Interviewer: How does a nanobody grip a mostly helical surface where aromatic rings and small hydrophobic groups lie among polar and positively charged side chains? That is the problem at this site on an SCO family protein from Pseudomonadota.

The target sequence is: MIRRAFLLLACLALSACHHTLSPQDVSVAGLVPDLAFNMTDVNTGKPVSAADFKGEVTLLFFGYTNCTDECPATMYNAARVLKQMGDAAAKVRVVFVTVDPDRDTPAVLAKYTSQFGPNFVGLRGTADQLYALARRYRVVFSVSKTPVYTVSHSAAVYVFNARGKPQFIIAGLDTNTPDIAGIAADIADVVKQ

The starting nanobody is: AVQLQASGGGFVQPGGSLRLSCAASGFTDNILGMGWFRQAPGKEREFVSYISIYGHKTYYEDSVKGRFTISRDNSKNTVYLQMNSLRAEDTATYYCAAKDPTTGGTFEDGPNYWGQGTQVTVSS

Predicted structure:
């Protein structure tokens, strides 16, 4: 009786603890530091830090407005994820950090991010602020102005909970086959924390 | 290919109203940003109004602000332009246009798709 009850409890415990992330969501437990930055919100012109985003789940993405496909695909698919989440999306902020502040002026960046929805905010910073933030999260990007103006960047989206604790990286939002429902469910679980 | 089908143009007296509509057909699963341009005889095509995906943001050219209202079905590629207090200067061919949000730029800089256009004539 005690051994059978222990086996039943162990099976229930395994079933209750099992949660499978979307194949496009990669856990970063212990590999990514807490959310931290010093940047400027392009809509207000005021400095912001991670403290200003506490209480919300943060999706952090590095891009630029002259990107022709990866950035707009990521942003659009993030908007689809938020639409799928319904009311839970009210607790989510999508933070777009420009890696090309020379062309992404406050007005340009504000107009670009607003086309995807009210949860989207554009951040700019000085070169030092940008590189500190990118280095913190091991985001690789480059800007070359010669022989042609080119920018390279990572398409990964970093997810932090309402306390700024890292959860996972979304790797599939720039693709033609994003797992909208799976990613929405994973973010909704973060909202419930 | 995406095709835009606009309707609702016609003749109206000054001070009157018209409602334009436009629906996207053909293949795309994306929700588009949608809006309107117009071209009067002998003039360049000009921006009139735009509504973002899911209807979160609307934009108006200054001369139509307060008289025209753009709206959409929030999860479909159908857009409407309610035109009130019409004036002779509003006489133009009105073109529905759409922006695929997965491409670079904004609607005003260059929509991806254009409709044929519908004539609006405001005359006493």
């Amino acid at each position: 009786m005690i051994r059978r009850a222990f086996l039943l409890l162990a099976c229930l415990a395994l079933s209750a603890c099992h949660h499978t992330l979307s194949p496009q969501d990669v856990s970063v437990a212990g590999l990514v530091p807490d959310l931290a930055f010093n940047m400027t919100d392009v809509n207000t012109g005021k400095p912001v830090s991670a403290a200003d985003f506490k209480g919300e789940v943060t999706l952090l993405f590095f891009g630029y407005t002259n990107c022709t496909d990866e950035c707009p695909a990521t942003m659009y698919n993030a908007a689809r994820v938020l639409k799928q989440m319904g009311d839970a999306a009210a607790k989510v902020r999508v933070v777009f950090v420009t890696v090309d502040p020379d062309r992404d002026t406050p007005a340009v960046l504000a107009k670009y991010t607003s086309q995807f929805g009210p949860n989207f905010v554009g951040l700019r910073g000085t070169a030092d602020q940008l590189y500190a933030l990118a280095r913190r999260y091991r985001v690789v990007f480059s800007v070359s102005k010669t022989p042609v103006y080119t920018v390279s960047h990572s398409a990964a989206v970093y997810v932090f909970n309402a306390r700024g604790k890292p959860q996972f990286i979304i790797a599939g939002l720039d693709t033609n086959t994003p797992d909208i429902a799976g990613i929405a469910a994973d973010i909704a679980d973060v909202v419930k924390q | 290919a995406v095709q835009l089908q606009a309707s609702g143009g016609g003749f109206v007296q000054p001070g009157g109203s018209l409602r334009l509509s436009c629906a996207a057909s053909g293949f795309t699963d994306n929700i588009l940003g949608m809006g309107w341009f117009r071209q009067a005889p002998g003039k360049e095509r000009e921006f009139v109004s735009y509504i973002s995906i899911y209807g979160h943001k609307t934009y108006y050219e200054d001369s139509v602000k307060g008289r025209f209202t753009i709206s959409r079905d929030n999860s479909k590629n159908t857009v409407y332009l309610q035109m009130n207090s019409l004036r002779a200067e509003d006489t133009a061919t009105y073109y529905c246009a759409a922006k695929d949000p997965t491409t670079g730029g904004t609607f005003e800089d260059g929509p991806n798709y254009w409709g044929q256009g519908t004539q609006v004539t405001v005359s006493s």

Designer: It has to cover the nonpolar surface while leaving polar groups with partners or water. All structures and binding effects here are computational predictions, not experimental measurements.

Interviewer: Take the binder's threonine 106 to serine, in CDR3. The threonine only grazes target Gln115.

Designer: This is predicted to weaken binding greatly. No reliable pose emerges, and so faint a contact does not explain why. The start remains the working design.

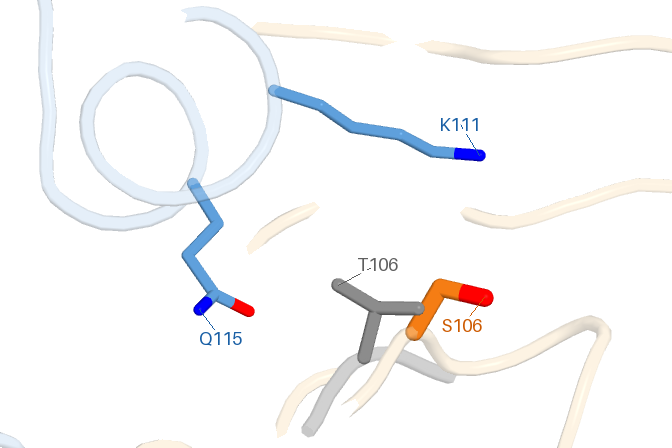
Threonine 106 to serine, overlaid on the earlier pose near target Lys111 and Gln115, with the old side chain gray, the new orange and target residues blue. In every panel, a dashed line is a polar contact in that particular model; some don't hold up in repeat predictions, and the text doesn't count them.

Interviewer: What about isoleucine 53 to phenylalanine with lysine 57 to tyrosine, in CDR2? The isoleucine rests against target Tyr76 and Phe116, the lysine against Ser114.

Designer: The pair is predicted to strengthen binding greatly and enters the working design. Phe53 keeps the old contacts and adds target Ala79, while Tyr57 spans target Lys111, Ser114 and Gln115. Binder Tyr59 loses its hydrogen bond to target Ser114. The rings probably cover the helices more fully, though neither can be credited alone.

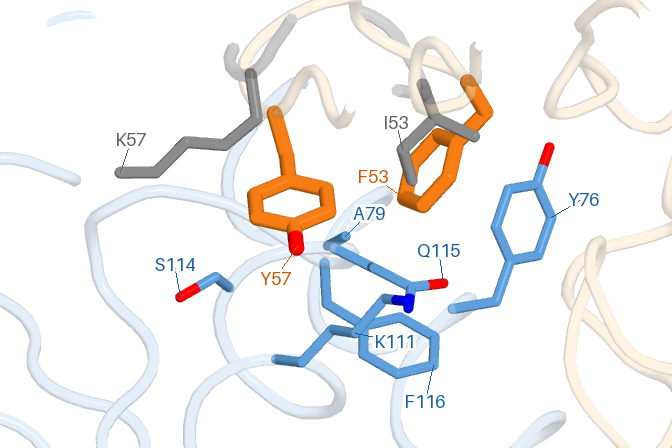
Isoleucine 53 to phenylalanine and lysine 57 to tyrosine, with target Tyr76, Ala79, Lys111, Ser114, Gln115 and Phe116.

Interviewer: And threonine 106 to serine on this background, where the threonine has no steady target contact?

Designer: Here it is predicted to strengthen binding, and it is kept. The serine has no steady partner either, so contacts offer no explanation. The effect appears to depend on the surrounding sequence.

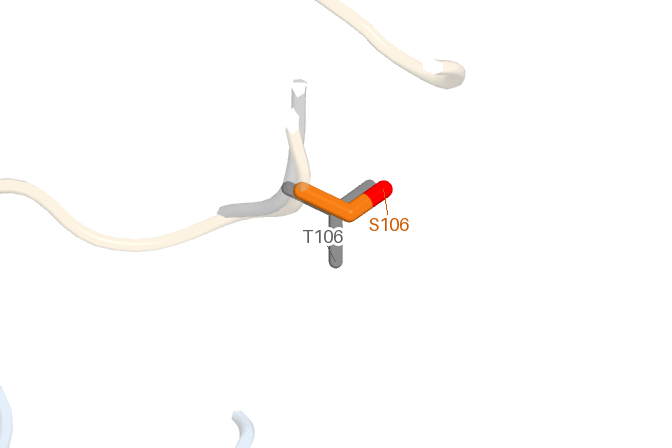
Threonine 106 to serine, with no target residue near enough to draw.

Interviewer: Binder Ser52 lies against target Gln115. What does serine 52 to glycine do?

Designer: Binding is predicted to weaken sharply, so serine stays. Glycine makes no lasting contact, and binder His56 loses target Gly117. A more flexible CDR2 may hold its neighbouring side chains less well.

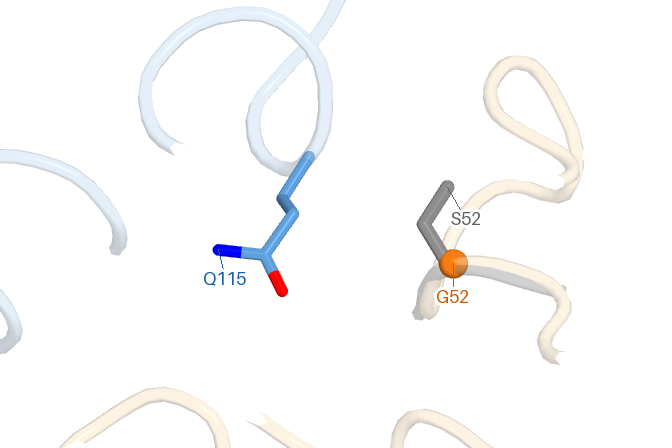
Serine 52 to glycine, beside target Gln115.

Interviewer: Consider phenylalanine 53 to arginine with tyrosine 57 to phenylalanine. Phe53 touches target Tyr76, Ala79 and Phe116, and Tyr57 now touches target Ser114 and Gln115.

Designer: This variant is predicted to weaken binding severely and has no dependable pose. Placing a charge on a hydrophobic patch is a plausible cost, but it cannot be separated from losing the tyrosine hydroxyl.

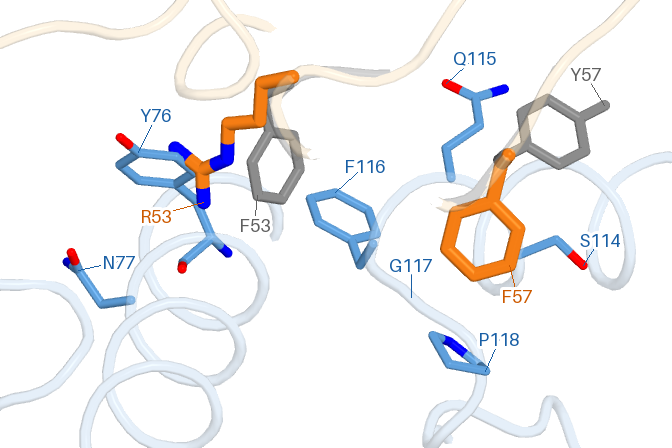
Phenylalanine 53 to arginine and tyrosine 57 to phenylalanine, overlaid on the earlier pose near target Tyr76, Ser114, Gln115 and Phe116.

Interviewer: How about asparagine 30 to leucine, in CDR1, with tyrosine 54 to glutamine, in CDR2? The asparagine meets target Tyr76, the tyrosine Ala79 and Lys83.

Designer: Together they are predicted to weaken binding greatly. Leu30 still meets target Tyr76, but Gln54 only brushes target Ala79, Arg80, Lys83 and Phe116. Losing the ring's broad face may contribute.

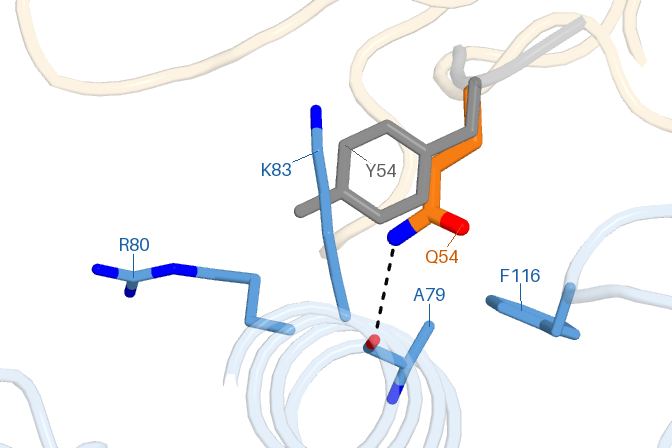
Tyrosine 54 to glutamine, with target Ala79, Arg80, Lys83 and Phe116.

Interviewer: And phenylalanine 53 to tyrosine with tyrosine 54 to leucine? The existing rings together cover target Tyr76, Ala79, Lys83 and Phe116.

Designer: Binding is predicted to weaken substantially, with no trustworthy pose. A buried hydroxyl at 53 could lack a partner, or leucine could cover too little at 54.

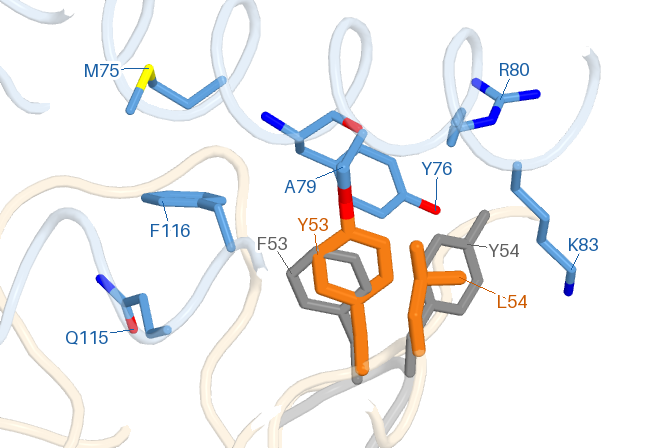
Phenylalanine 53 to tyrosine and tyrosine 54 to leucine, with target Tyr76, Ala79, Lys83 and Phe116.

Interviewer: Binder Phe53 and CDR3's Pro101 both press against target Tyr76. What follows from phenylalanine 53 to leucine with proline 101 to phenylalanine?

Designer: These replacements are predicted to weaken binding greatly, and the pose is uncertain. Leucine offers less surface, while exchanging proline adds bulk and frees the backbone. Either might disturb the fit.

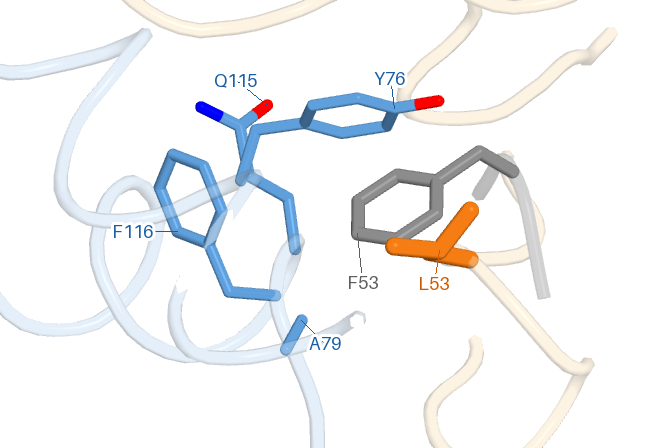
Phenylalanine 53 to leucine, with target Tyr76, Ala79, Gln115 and Phe116.

Interviewer: What of phenylalanine 53 to tryptophan alone, at its contact with target Tyr76, Ala79 and Phe116?

Designer: That is predicted to weaken binding sharply. No convincing pose results, but the larger ring may simply exceed the available space.

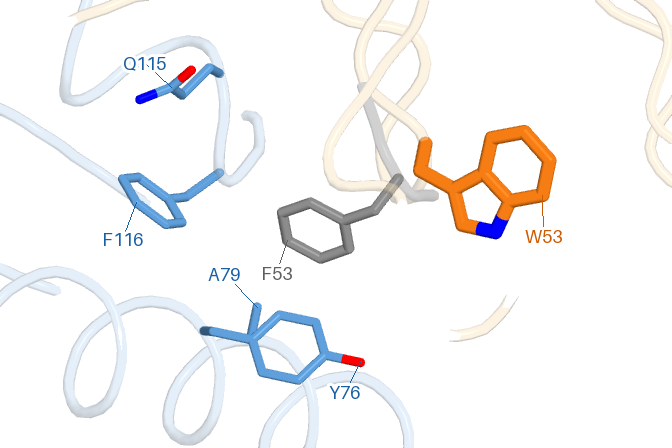
Phenylalanine 53 to tryptophan, with target Tyr76, Ala79, Gln115 and Phe116.

Interviewer: Take tyrosine 57 to tryptophan with glutamate 108 to tyrosine. Tyr57 lies along target Ser114 and Gln115, and CDR3's Glu108 forms a salt bridge with target Lys111.

Designer: The combination is predicted to weaken binding severely, leaving no reliable pose. Tyrosine cannot supply the charge for that bridge, and tryptophan may crowd position 57.

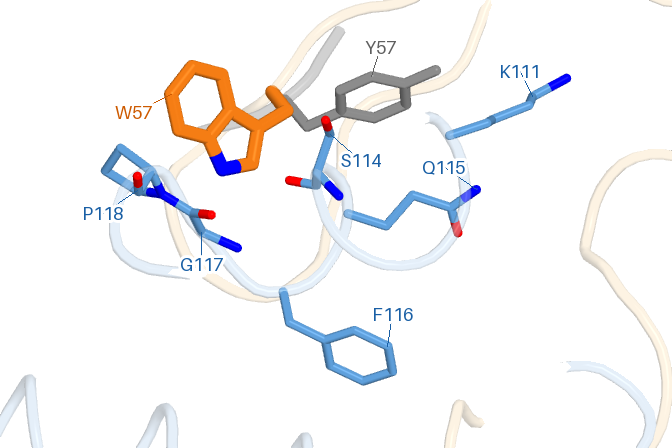
Tyrosine 57 to tryptophan, overlaid on the earlier pose near target Lys111, Ser114 and Gln115.

Interviewer: And asparagine 30 to serine with tyrosine 54 to glycine? The asparagine contacts target Tyr76, the tyrosine Ala79 and Lys83.

Designer: Binding is predicted to weaken greatly, and the placement is unresolved. Both side chains shrink, which probably removes packing against that helix.

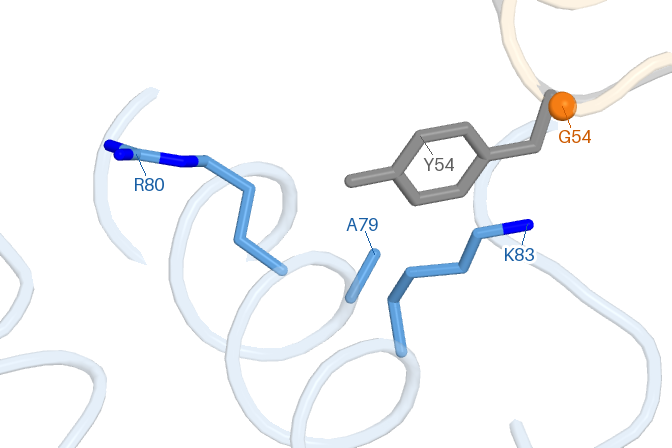
Tyrosine 54 to glycine, overlaid on the earlier pose near target Ala79, Arg80 and Lys83.

Interviewer: In CDR3, Thr102 sits against target Ala73 and Tyr76. How does threonine 102 to tyrosine fare?

Designer: It is predicted to weaken binding substantially. The tyrosine keeps those partners, but the pose shifts. Binder Leu32 gains target Gln115 and Phe116, and binder Ser52 hydrogen bonds to the Gln115 backbone. Meanwhile binder Asn30, Ile31 and Phe53 all lose target Tyr76. The added bulk seems to lever them away.

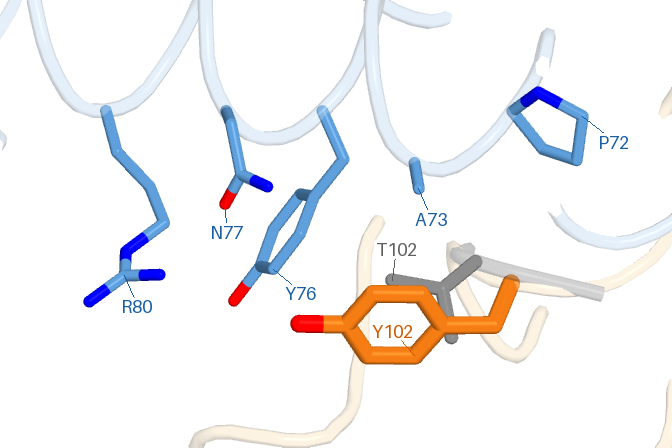
Threonine 102 to tyrosine, with target Pro72, Ala73, Tyr76, Asn77 and Arg80.

Interviewer: What about phenylalanine 53 to tryptophan with tyrosine 59 to aspartate? Phe53 covers target Tyr76, Ala79 and Phe116, while CDR2's Tyr59 leans on target Lys111.

Designer: This variant is predicted to weaken binding greatly and lacks a dependable pose. Aspartate could in principle pair with the lysine, but it does not rescue the tryptophan.

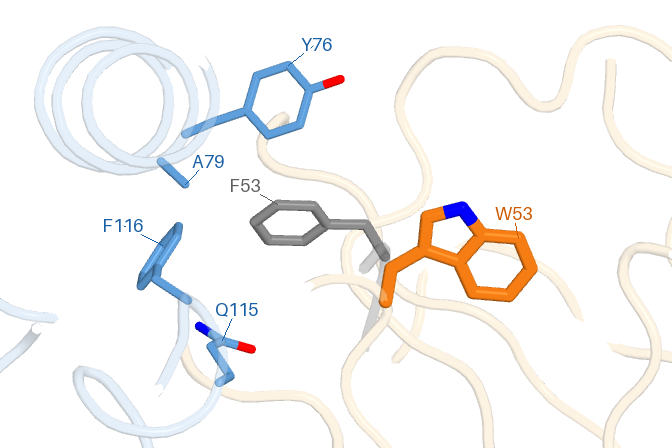
Phenylalanine 53 to tryptophan, beside target Tyr76, Ala79, Gln115 and Phe116.

Interviewer: And tyrosine 54 to tryptophan alone, where the tyrosine meets target Ala79 and Lys83?

Designer: Binding is predicted to weaken sharply. Tryptophan additionally reaches target Tyr76 and Arg80, and CDR3 gains contacts. However, binder Ile31 loses its backbone hydrogen bond to target Tyr76, and binder Ser52 and His56 lose target Gln115 and Gly117, respectively. Accommodating the ring apparently costs more than it returns.

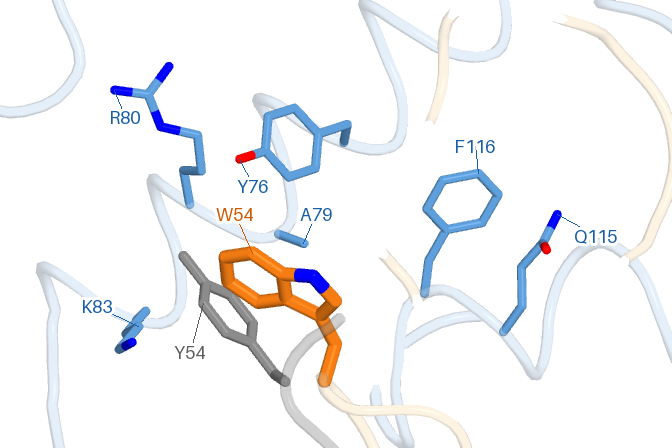
Tyrosine 54 to tryptophan, with target Tyr76, Ala79, Arg80 and Lys83.

Interviewer: Consider histidine 56 to aspartate with threonine 103 to arginine. The CDR2 histidine rests on target loop residues Gly117 and Pro118, and the CDR3 threonine skims target Thr68 and Pro72.

Designer: They are predicted to strengthen binding greatly, and both join the working design. Asp56 keeps target Pro118, while Arg103 still only skims the same partners. Binder Tyr50 gains a hydrogen bond to the backbone of target Gln115, and binder Gly105 bonds backbone to backbone with target Thr65. Binder Tyr57 trades target Gln115 for Gly117, and binder Ser52 and Tyr59 lose their packing. The benefit may come from this resettling, though neither replacement is isolated.

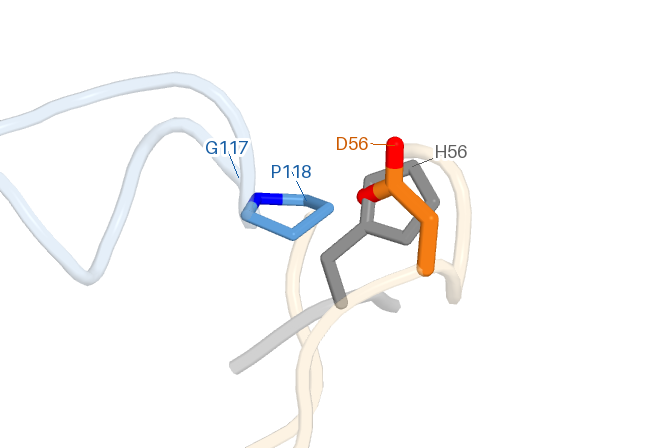
Histidine 56 to aspartate, with target Gly117 and Pro118.

Interviewer: What about phenylalanine 53 to leucine with tyrosine 54 to leucine? Phe53 touches target Tyr76, Ala79 and Phe116, and Tyr54 now touches target Ala79, Arg80 and Lys83.

Designer: The pair is predicted to weaken binding severely. Leu53 retains only target Tyr76, and Leu54 only target Lys83. Binder Asp29 and Leu32 gain contacts, but binder Asn30 and Ile31 lose target Tyr76, and binder Tyr57 loses target Gly117. The leucines probably cannot fill the space the rings occupy.

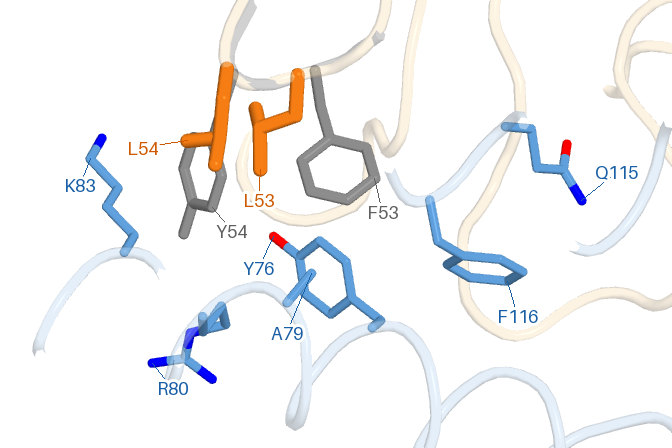
Phenylalanine 53 to leucine and tyrosine 54 to leucine, with target Tyr76, Ala79, Arg80, Lys83 and Phe116.

Interviewer: And tyrosine 50 to histidine with proline 101 to tyrosine? CDR2's Tyr50 touches target Gln115 and bonds to its backbone, while the proline meets target Tyr76.

Designer: Binding is predicted to weaken greatly, without a credible pose. Histidine may fall short of that hydrogen bond, or tyrosine may distort CDR3.

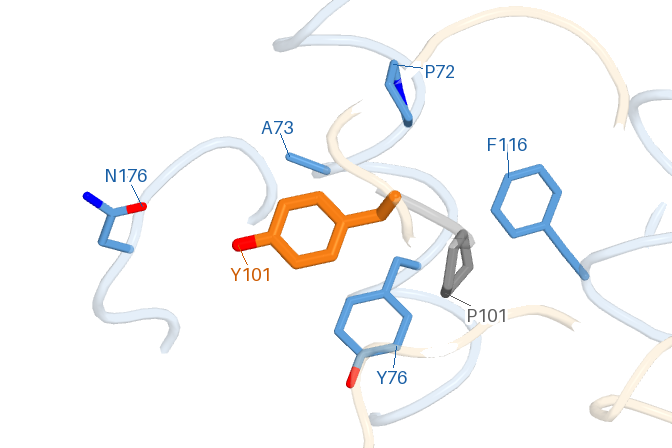
Proline 101 to tyrosine, with target Pro72, Ala73, Tyr76 and Phe116.

Interviewer: Which design ranks highest overall?

Designer: The one combining isoleucine 53 to phenylalanine, histidine 56 to aspartate, lysine 57 to tyrosine, threonine 103 to arginine and threonine 106 to serine. That set is predicted to strengthen binding greatly over the start, with a confidently modelled interface.

Its sequence is: AVQLQASGGGFVQPGGSLRLSCAASGFTDNILGMGWFRQAPGKEREFVSYISFYGDYTYYEDSVKGRFTISRDNSKNTVYLQMNSLRAEDTATYYCAAKDPTRGGSFEDGPNYWGQGTQVTVSS

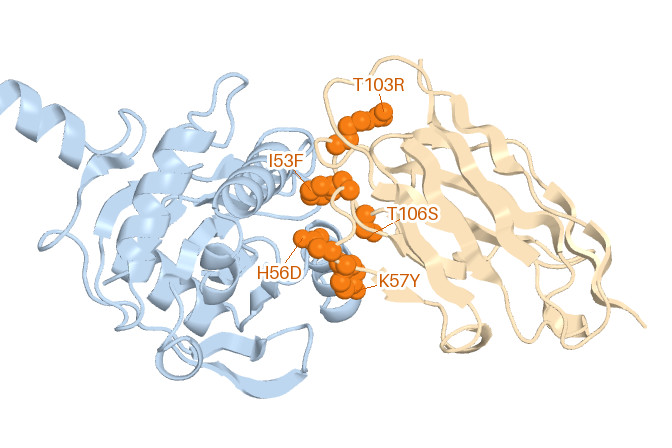
The final complex, with the target pale blue, the binder pale orange and side chains that differ from the start as orange spheres.

Interviewer: What does this target want from a binder?

Designer: The predictions favor aromatic rings of the fitting size in CDR2: Phe53 on target Tyr76, Ala79 and Phe116, Tyr54 along target Ala79, Arg80 and Lys83, and Tyr57 by target Ser114 and Gly117. Around target Tyr76, they favor the binder's compact Asn30, Pro101 and Thr102, plus the backbone hydrogen bond from Ile31.

Polar partners complete the modelled interface. Binder Tyr50 and the backbones of Gly105 and Phe107 hydrogen bond with target Gln115, and Gly105 also with target Thr65. Target Lys111 forms salt bridges with the binder's acidic Glu108 and Asp109, with binder Ser106 alongside. Binder Asp56 and Arg103 are favored as a pair.

The clearest things to avoid are tryptophan at binder position 53 or 54, tyrosine at 102 and glycine at 52. Shrinking the rings at 53 and 54 or removing the charge at 108 is also disfavored, although that evidence comes only from combined replacements.